The starting design is a 68-residue minibinder that lays two helices against its target, the competence protein ComEA helix-hairpin-helix repeat protein from Acidobacteriota (the sequence shown may be one domain of it).

Target: MHSLSVKSLAALIVLAGGAWAQGAPPGRAEAERICSQCHEFARSIAPRQNRAGWQATMDKMIALGAKGTQKDFDAIVDYLAATYPADEIPKINVNEARAVELESGLSLPRSQAAAIIQYRTKNGDFHSIEDLKKVPGVDAAKIEAKKDRLLFK

Starting design: DDEAEEIMYEILRNQYYVQFQRRLDEVEENGPGMSDEEFDNYAEELWRIFEAQFNREMEAFKERRRQQ

On binder helix 1, Y17 lies among target I89, P90, I92, S104 and G105. Beside it, F20 and helix 2 residue W47 cover target V100 and S104. Salt bridges surround this patch, joining binder E10, R22, D40, E44 and R48 to target K146, D87, R98, R110 and E103, respectively. All structures here are computed, and every effect reflects how a structure prediction model scores the interface, with nothing measured.

Each mutant is built on the best design so far and compared with it. Residues belong to the binder unless marked as the target's.

The first mutant, L12M + Y17A, changes a leucine with no stable target contact and the tyrosine that also hydrogen-bonds to the backbone of target P90. It comes out far behind in the prediction, and the binder sits differently. A17 keeps none of the ring's contacts, while M12 only grazes target Y84. Removing so much contact surface at 17 is the likelier cause.

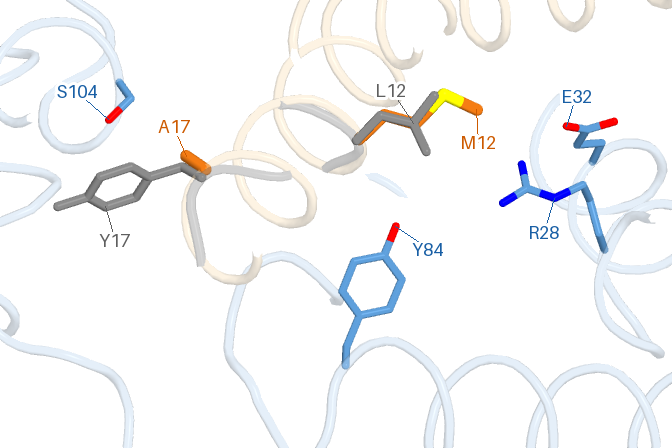
L12M + Y17A near target R28, E32, Y84 and S104, with the old binder overlaid on the new pose (old side chains gray, new ones orange, target residues blue). Dashes in these pictures mark polar contacts in a single prediction; only those that persist from model to model count as bonds in the text.

In Q15R + E28D, the glutamine rests against target P47 and the glutamate has no regular partner. The pair is predicted to be neutral and is not kept. In a shifted pose, R15 just brushes target R48 and D87, and D28 stays free. Neither gains a firm interaction, which may explain the tie.

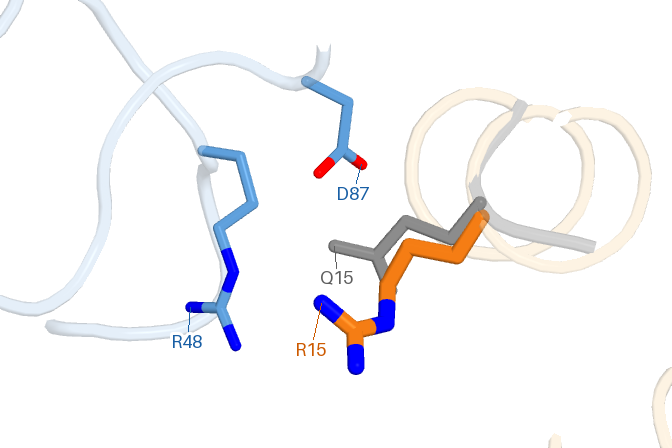
Q15R with target R48 and D87, the old binder overlaid on the new pose.

E28Y + E44Q changes the same free glutamate along with the one that pairs with target R110. This mutant is inferior by the score. Y28 finds no partner, Q44 only skims target V100, and as the binder moves, Q15 and L24 leave target P47 and E101. An uncharged amide cannot replace the salt bridge, which plausibly accounts for part of the loss.

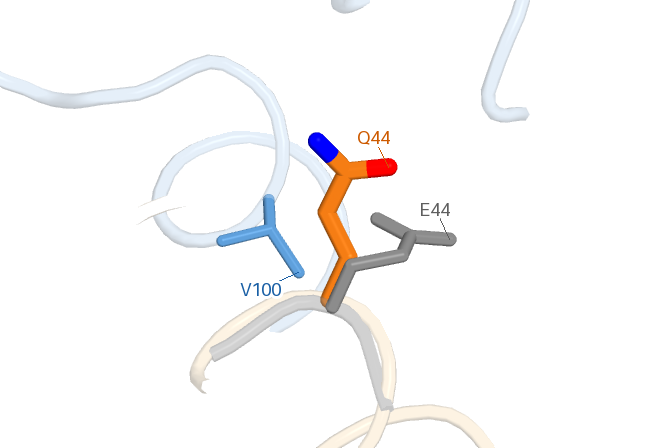
E44Q beside target V100, the old binder overlaid on the new pose.

R13S + N14Y replaces two hydrogen-bonding residues: R13 reaches the backbone of target E103, and N14 bonds to target R149 while touching target I89. The change is predicted to be severely damaging. The model cannot place this binder reliably, so new contacts are unknown. Serine may be too short for the first role, and tyrosine too bulky for the second.

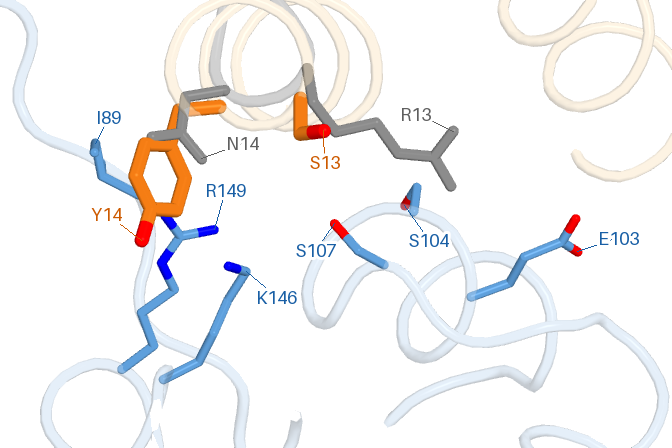
R13S + N14Y laid onto the earlier pose, with target I89, E103, S104, S107, K146 and R149.

Q21R + A60E alters a glutamine that touches target P90 and hydrogen-bonds to target E101, plus an alanine without a target partner. It comes out ahead in the prediction and becomes the best design so far. With the pose adjusted, R21 keeps the proline contact and bonds to the backbone of target K91, while E60 forms a salt bridge with target R43. Arginine's reach and multiple hydrogen-bond donors seem suited to this loop, although either mutation could supply the gain.

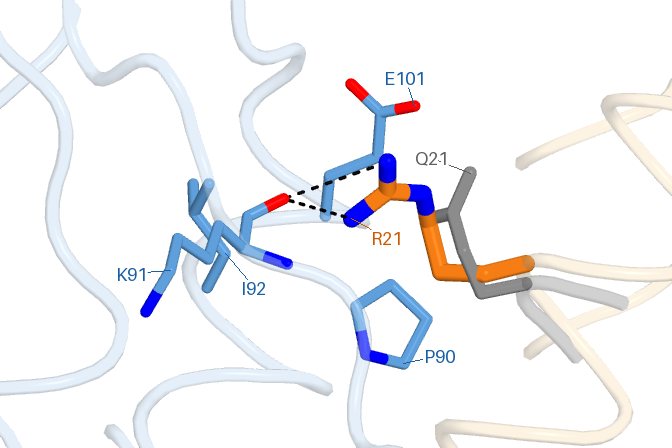
Q21R with target P90, K91, I92 and E101.

E10K + Q15G reverses the charge paired with target K146 and removes a side chain now lying against target A46 and P47. It is expected to hurt badly. Neither new residue holds a contact, and the hydrogen bonds of N14, Y17 and R21 to target R149, P90 and K91 disappear, though R21 pairs with target E101. Repulsion between lysines and glycine's weak helix propensity could both contribute.

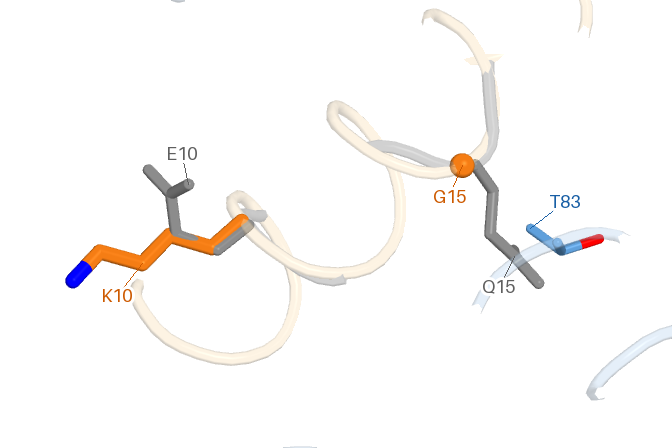
E10K + Q15G with target T83, the old binder overlaid on the new pose.

In I11Y + Y17F, an isoleucine touching target P47 becomes aromatic, and Y17 loses the hydroxyl available for bonding to target P90. The result is level by the score, so neither is kept. F17 retains all five of the tyrosine's packing partners, and Y11 meets target Q49 and G53, hydrogen-bonding to the former. N14 and R21 lose their bonds to target R149 and K91. The ring at 17 appears to matter more than its hydroxyl, though Y11 may be compensating.

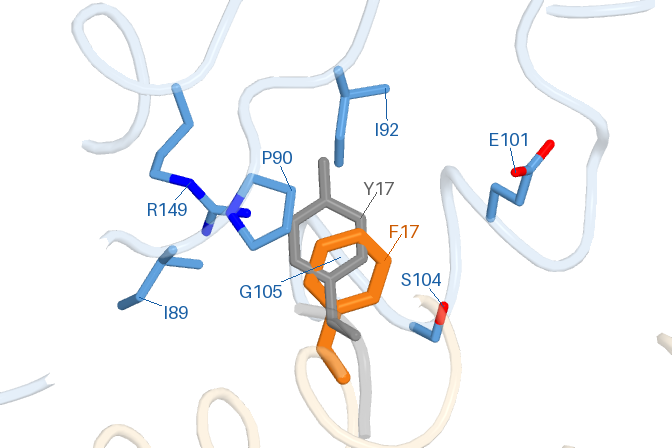
Y17F with target I89, P90, I92, E101, S104, G105 and R149.

F20N + E51D changes the ring over target V100 and S104 and shortens an acid near the like-charged target E103. The pair is predicted to be strongly deleterious, and no dependable binding arrangement emerges. A small polar amide is probably a poor cover for the valine, but aspartate, which favors helices less than glutamate, may share the blame.

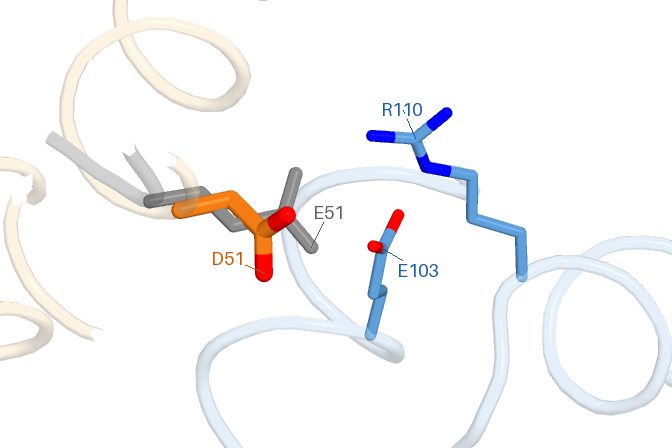
E51D laid onto the earlier pose, with target E103 and R110.

E10V + R21K removes the acid facing target K146 and swaps the arginine at target P90 and K91 for another base. It falls behind in the prediction. V10 has no partner, K21 turns to target E101, and Y17 loses its hold on target P90 as the binder shifts. Both replacements at 10 have now given up the salt bridge in losing mutants, suggesting that the acid matters. Positive charge alone may also be insufficient at 21.

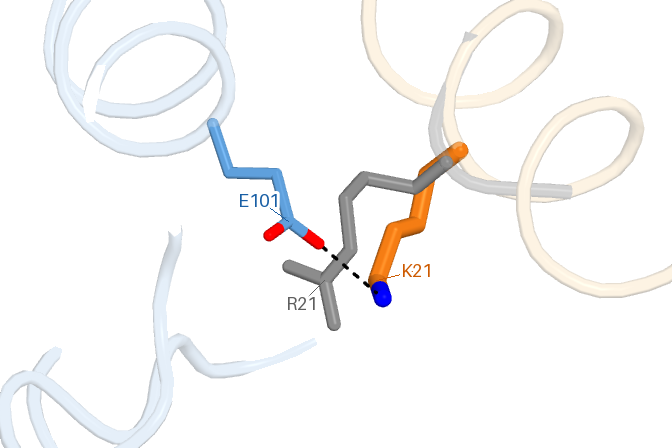
R21K with target E101, the old binder overlaid on the new pose.

L12M + E60D combines a change at the noncontacting leucine with a shorter version of the acid that pairs with target R43. The mutant is inferior by the score. Neither new residue engages the target, and in the altered pose R13 gains a hydrogen bond to target S107. The lost salt bridge is one candidate cause, but effects on the binder's own helices are also possible.

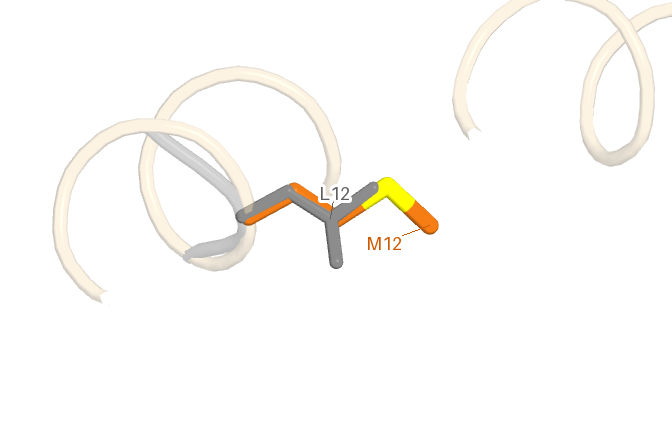
L12M, the old binder overlaid on the new pose, with no target residue close enough to draw.

W47Q + R64N replaces the tryptophan on target V100 and S104 and an arginine that now leans on target H39. The prediction puts it far behind. Q47 still touches the valine and hydrogen-bonds to target E103 and R110, but N64 is unpaired and R48 loses its salt bridge to target E103. The new polar bonds seemingly cannot make up for the broad indole surface and the other lost contacts.

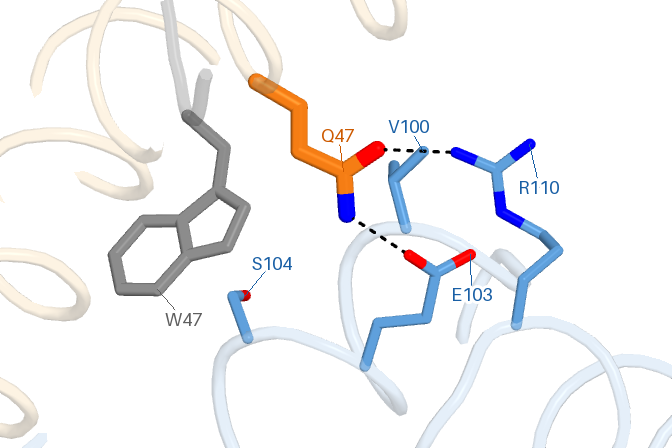
W47Q with target V100, E103, S104 and R110.

Y17G + R48W removes the ring at the target's I89–I92 loop and an arginine that pairs with target E103 while lying against target R110. This is expected to hurt greatly, and the binder's placement becomes too uncertain to read contacts. The result echoes the mutant containing Y17A, although trading a salt bridge for a bulky indole may add to the harm.

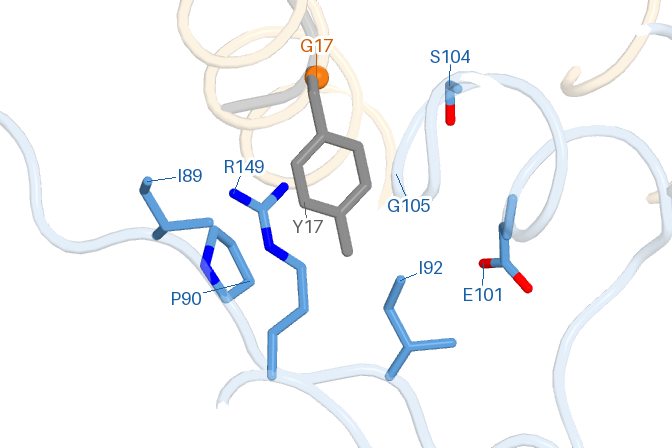
Y17G laid onto the earlier pose, with target I89, P90, I92, E101, S104, G105 and R149.

In L12F + E51V, the leucine has no lasting target contact, and the glutamate has only its like-charge approach to target E103. The pair is predicted to be highly damaging. F12 reaches target R28, V51 touches nothing on the target, and the shifted helix 1 draws Y17 and V18 away from target P90 and I89. Relieving the apparent repulsion does not rescue this mutant, perhaps because these positions help set how the helices sit.

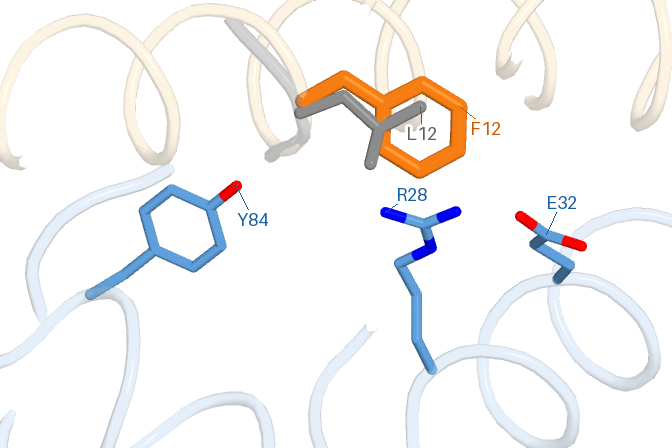
L12F with target R28, E32 and Y84, the old binder overlaid on the new pose.

N14D + F39Y makes conservative changes to the asparagine at target I89 and R149 and to the ring against target R98. They are predicted to be tolerated, without a gain, and are not carried forward. D14 keeps the isoleucine contact and forms a salt bridge with target R149, while Y39 stays on target R98. Preserved shape probably explains the unchanged standing.

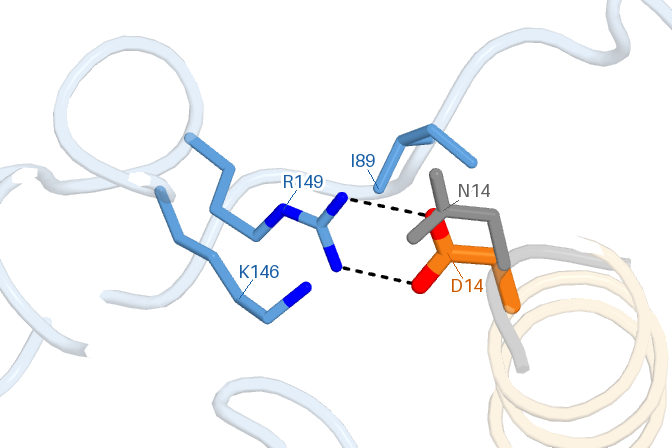
N14D with target I89, K146 and R149.

Q15K + Y17W puts a base at the contact with target A46 and P47 and enlarges the ring beside the target's I89–I92 loop. The prediction shows little difference, so the best design so far stands. K15 touches target P47. W17 bonds to the backbone of target P90 and keeps most of the tyrosine's neighbors, exchanging target I89 for E101. This site appears to accept several aromatic shapes.

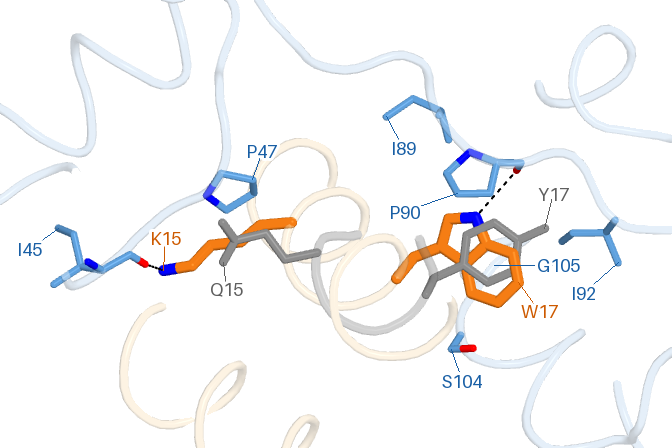
Q15K + Y17W with target I45, P47, I89, P90, I92, S104 and G105.

M58F + E60A changes a methionine with no target partner and returns the acid paired with target R43 to alanine. It is predicted to be neutral and is set aside. Neither new residue contacts the target. Unless F58 compensates, the salt bridge is dispensable, which points to Q21R as the source of the earlier gain and leaves L12M + E60D unexplained by its contacts.

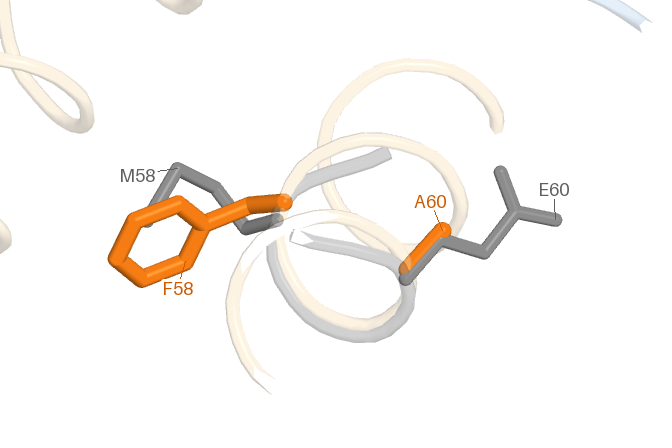
M58F + E60A, the old binder overlaid on the new pose, with no target residue close enough to draw.

Y17L + R21L puts leucine at both positions that hydrogen-bond to the backbone of target P90 and K91. It is far inferior by the score. L17 touches only target S104 and G105, L21 keeps just target P90, and E10 loses its salt bridge to target K146. Hydrophobicity alone seems inadequate here, since leucine has neither a ring's breadth nor arginine's donors.

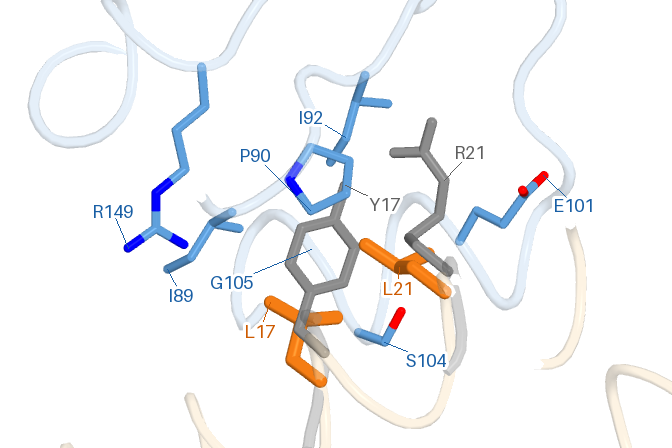
Y17L + R21L with target I89, P90, I92, E101, S104, G105 and R149.

I11H + V18I changes the isoleucine on target P47 and a valine now touching target D87 and I89. The pair is predicted to be beneficial and is kept. In a shifted pose, H11 lies against target Q49 and G53 and hydrogen-bonds to the glutamine, while I18 retains the valine's partners. Its extra carbon may fill the space better. Y11 made the same contacts as H11 in a neutral mutant, so the histidine cannot be given sole credit.

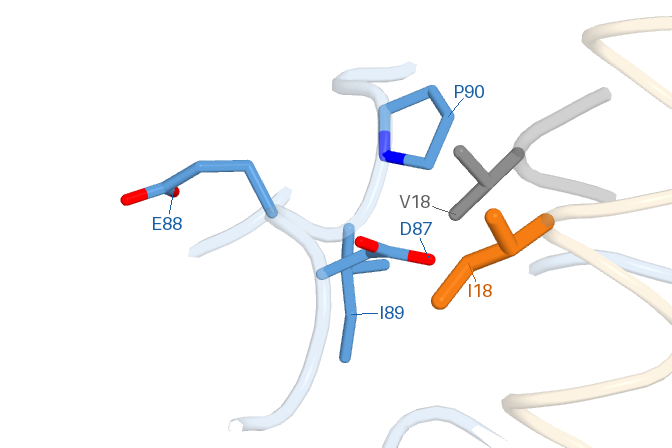
V18I with target D87, E88, I89 and P90.

This mutant is the best design overall. It carries I11H, V18I, Q21R and A60E, ranks above the start, and has a confidently predicted interface.

Final design: DDEAEEIMYEHLRNQYYIQFRRRLDEVEENGPGMSDEEFDNYAEELWRIFEAQFNREMEEFKERRRQQ

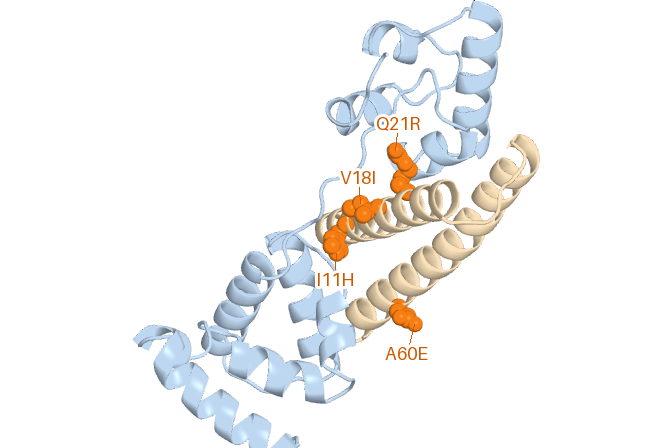
The whole final complex, with the target pale blue, the binder pale orange and side chains that differ from the start as orange spheres.

Because mutations came in pairs, preferences at single positions are inferences. The predictions most consistently favor an aromatic residue at 17, between the target's I89–I92 loop and its S104 and G105: tyrosine, phenylalanine and tryptophan all serve, whereas every mutant with alanine, glycine or leucine falls far behind. They also favor keeping F20 and W47 over target V100 and S104, arginine at 21 to reach the target K91 backbone, and a branched hydrophobic residue at 18 against target I89.

Around this core, the favored pattern is an acid at 10 for target K146, an acid at 44 for target R110, and arginines at 13 and 48 for target E103. Asparagine or aspartate at 14 suits target R149, and histidine at 11 suits target Q49. Position 15 accepts long polar side chains, and the acid at 60 appears optional. The predictions argue against shrinking the core rings, removing the complementary charges at 10, 44 and 48, or placing glycine in helix 1. They also caution against treating L12 and E51 as free to change, since every mutant altering either comes out behind.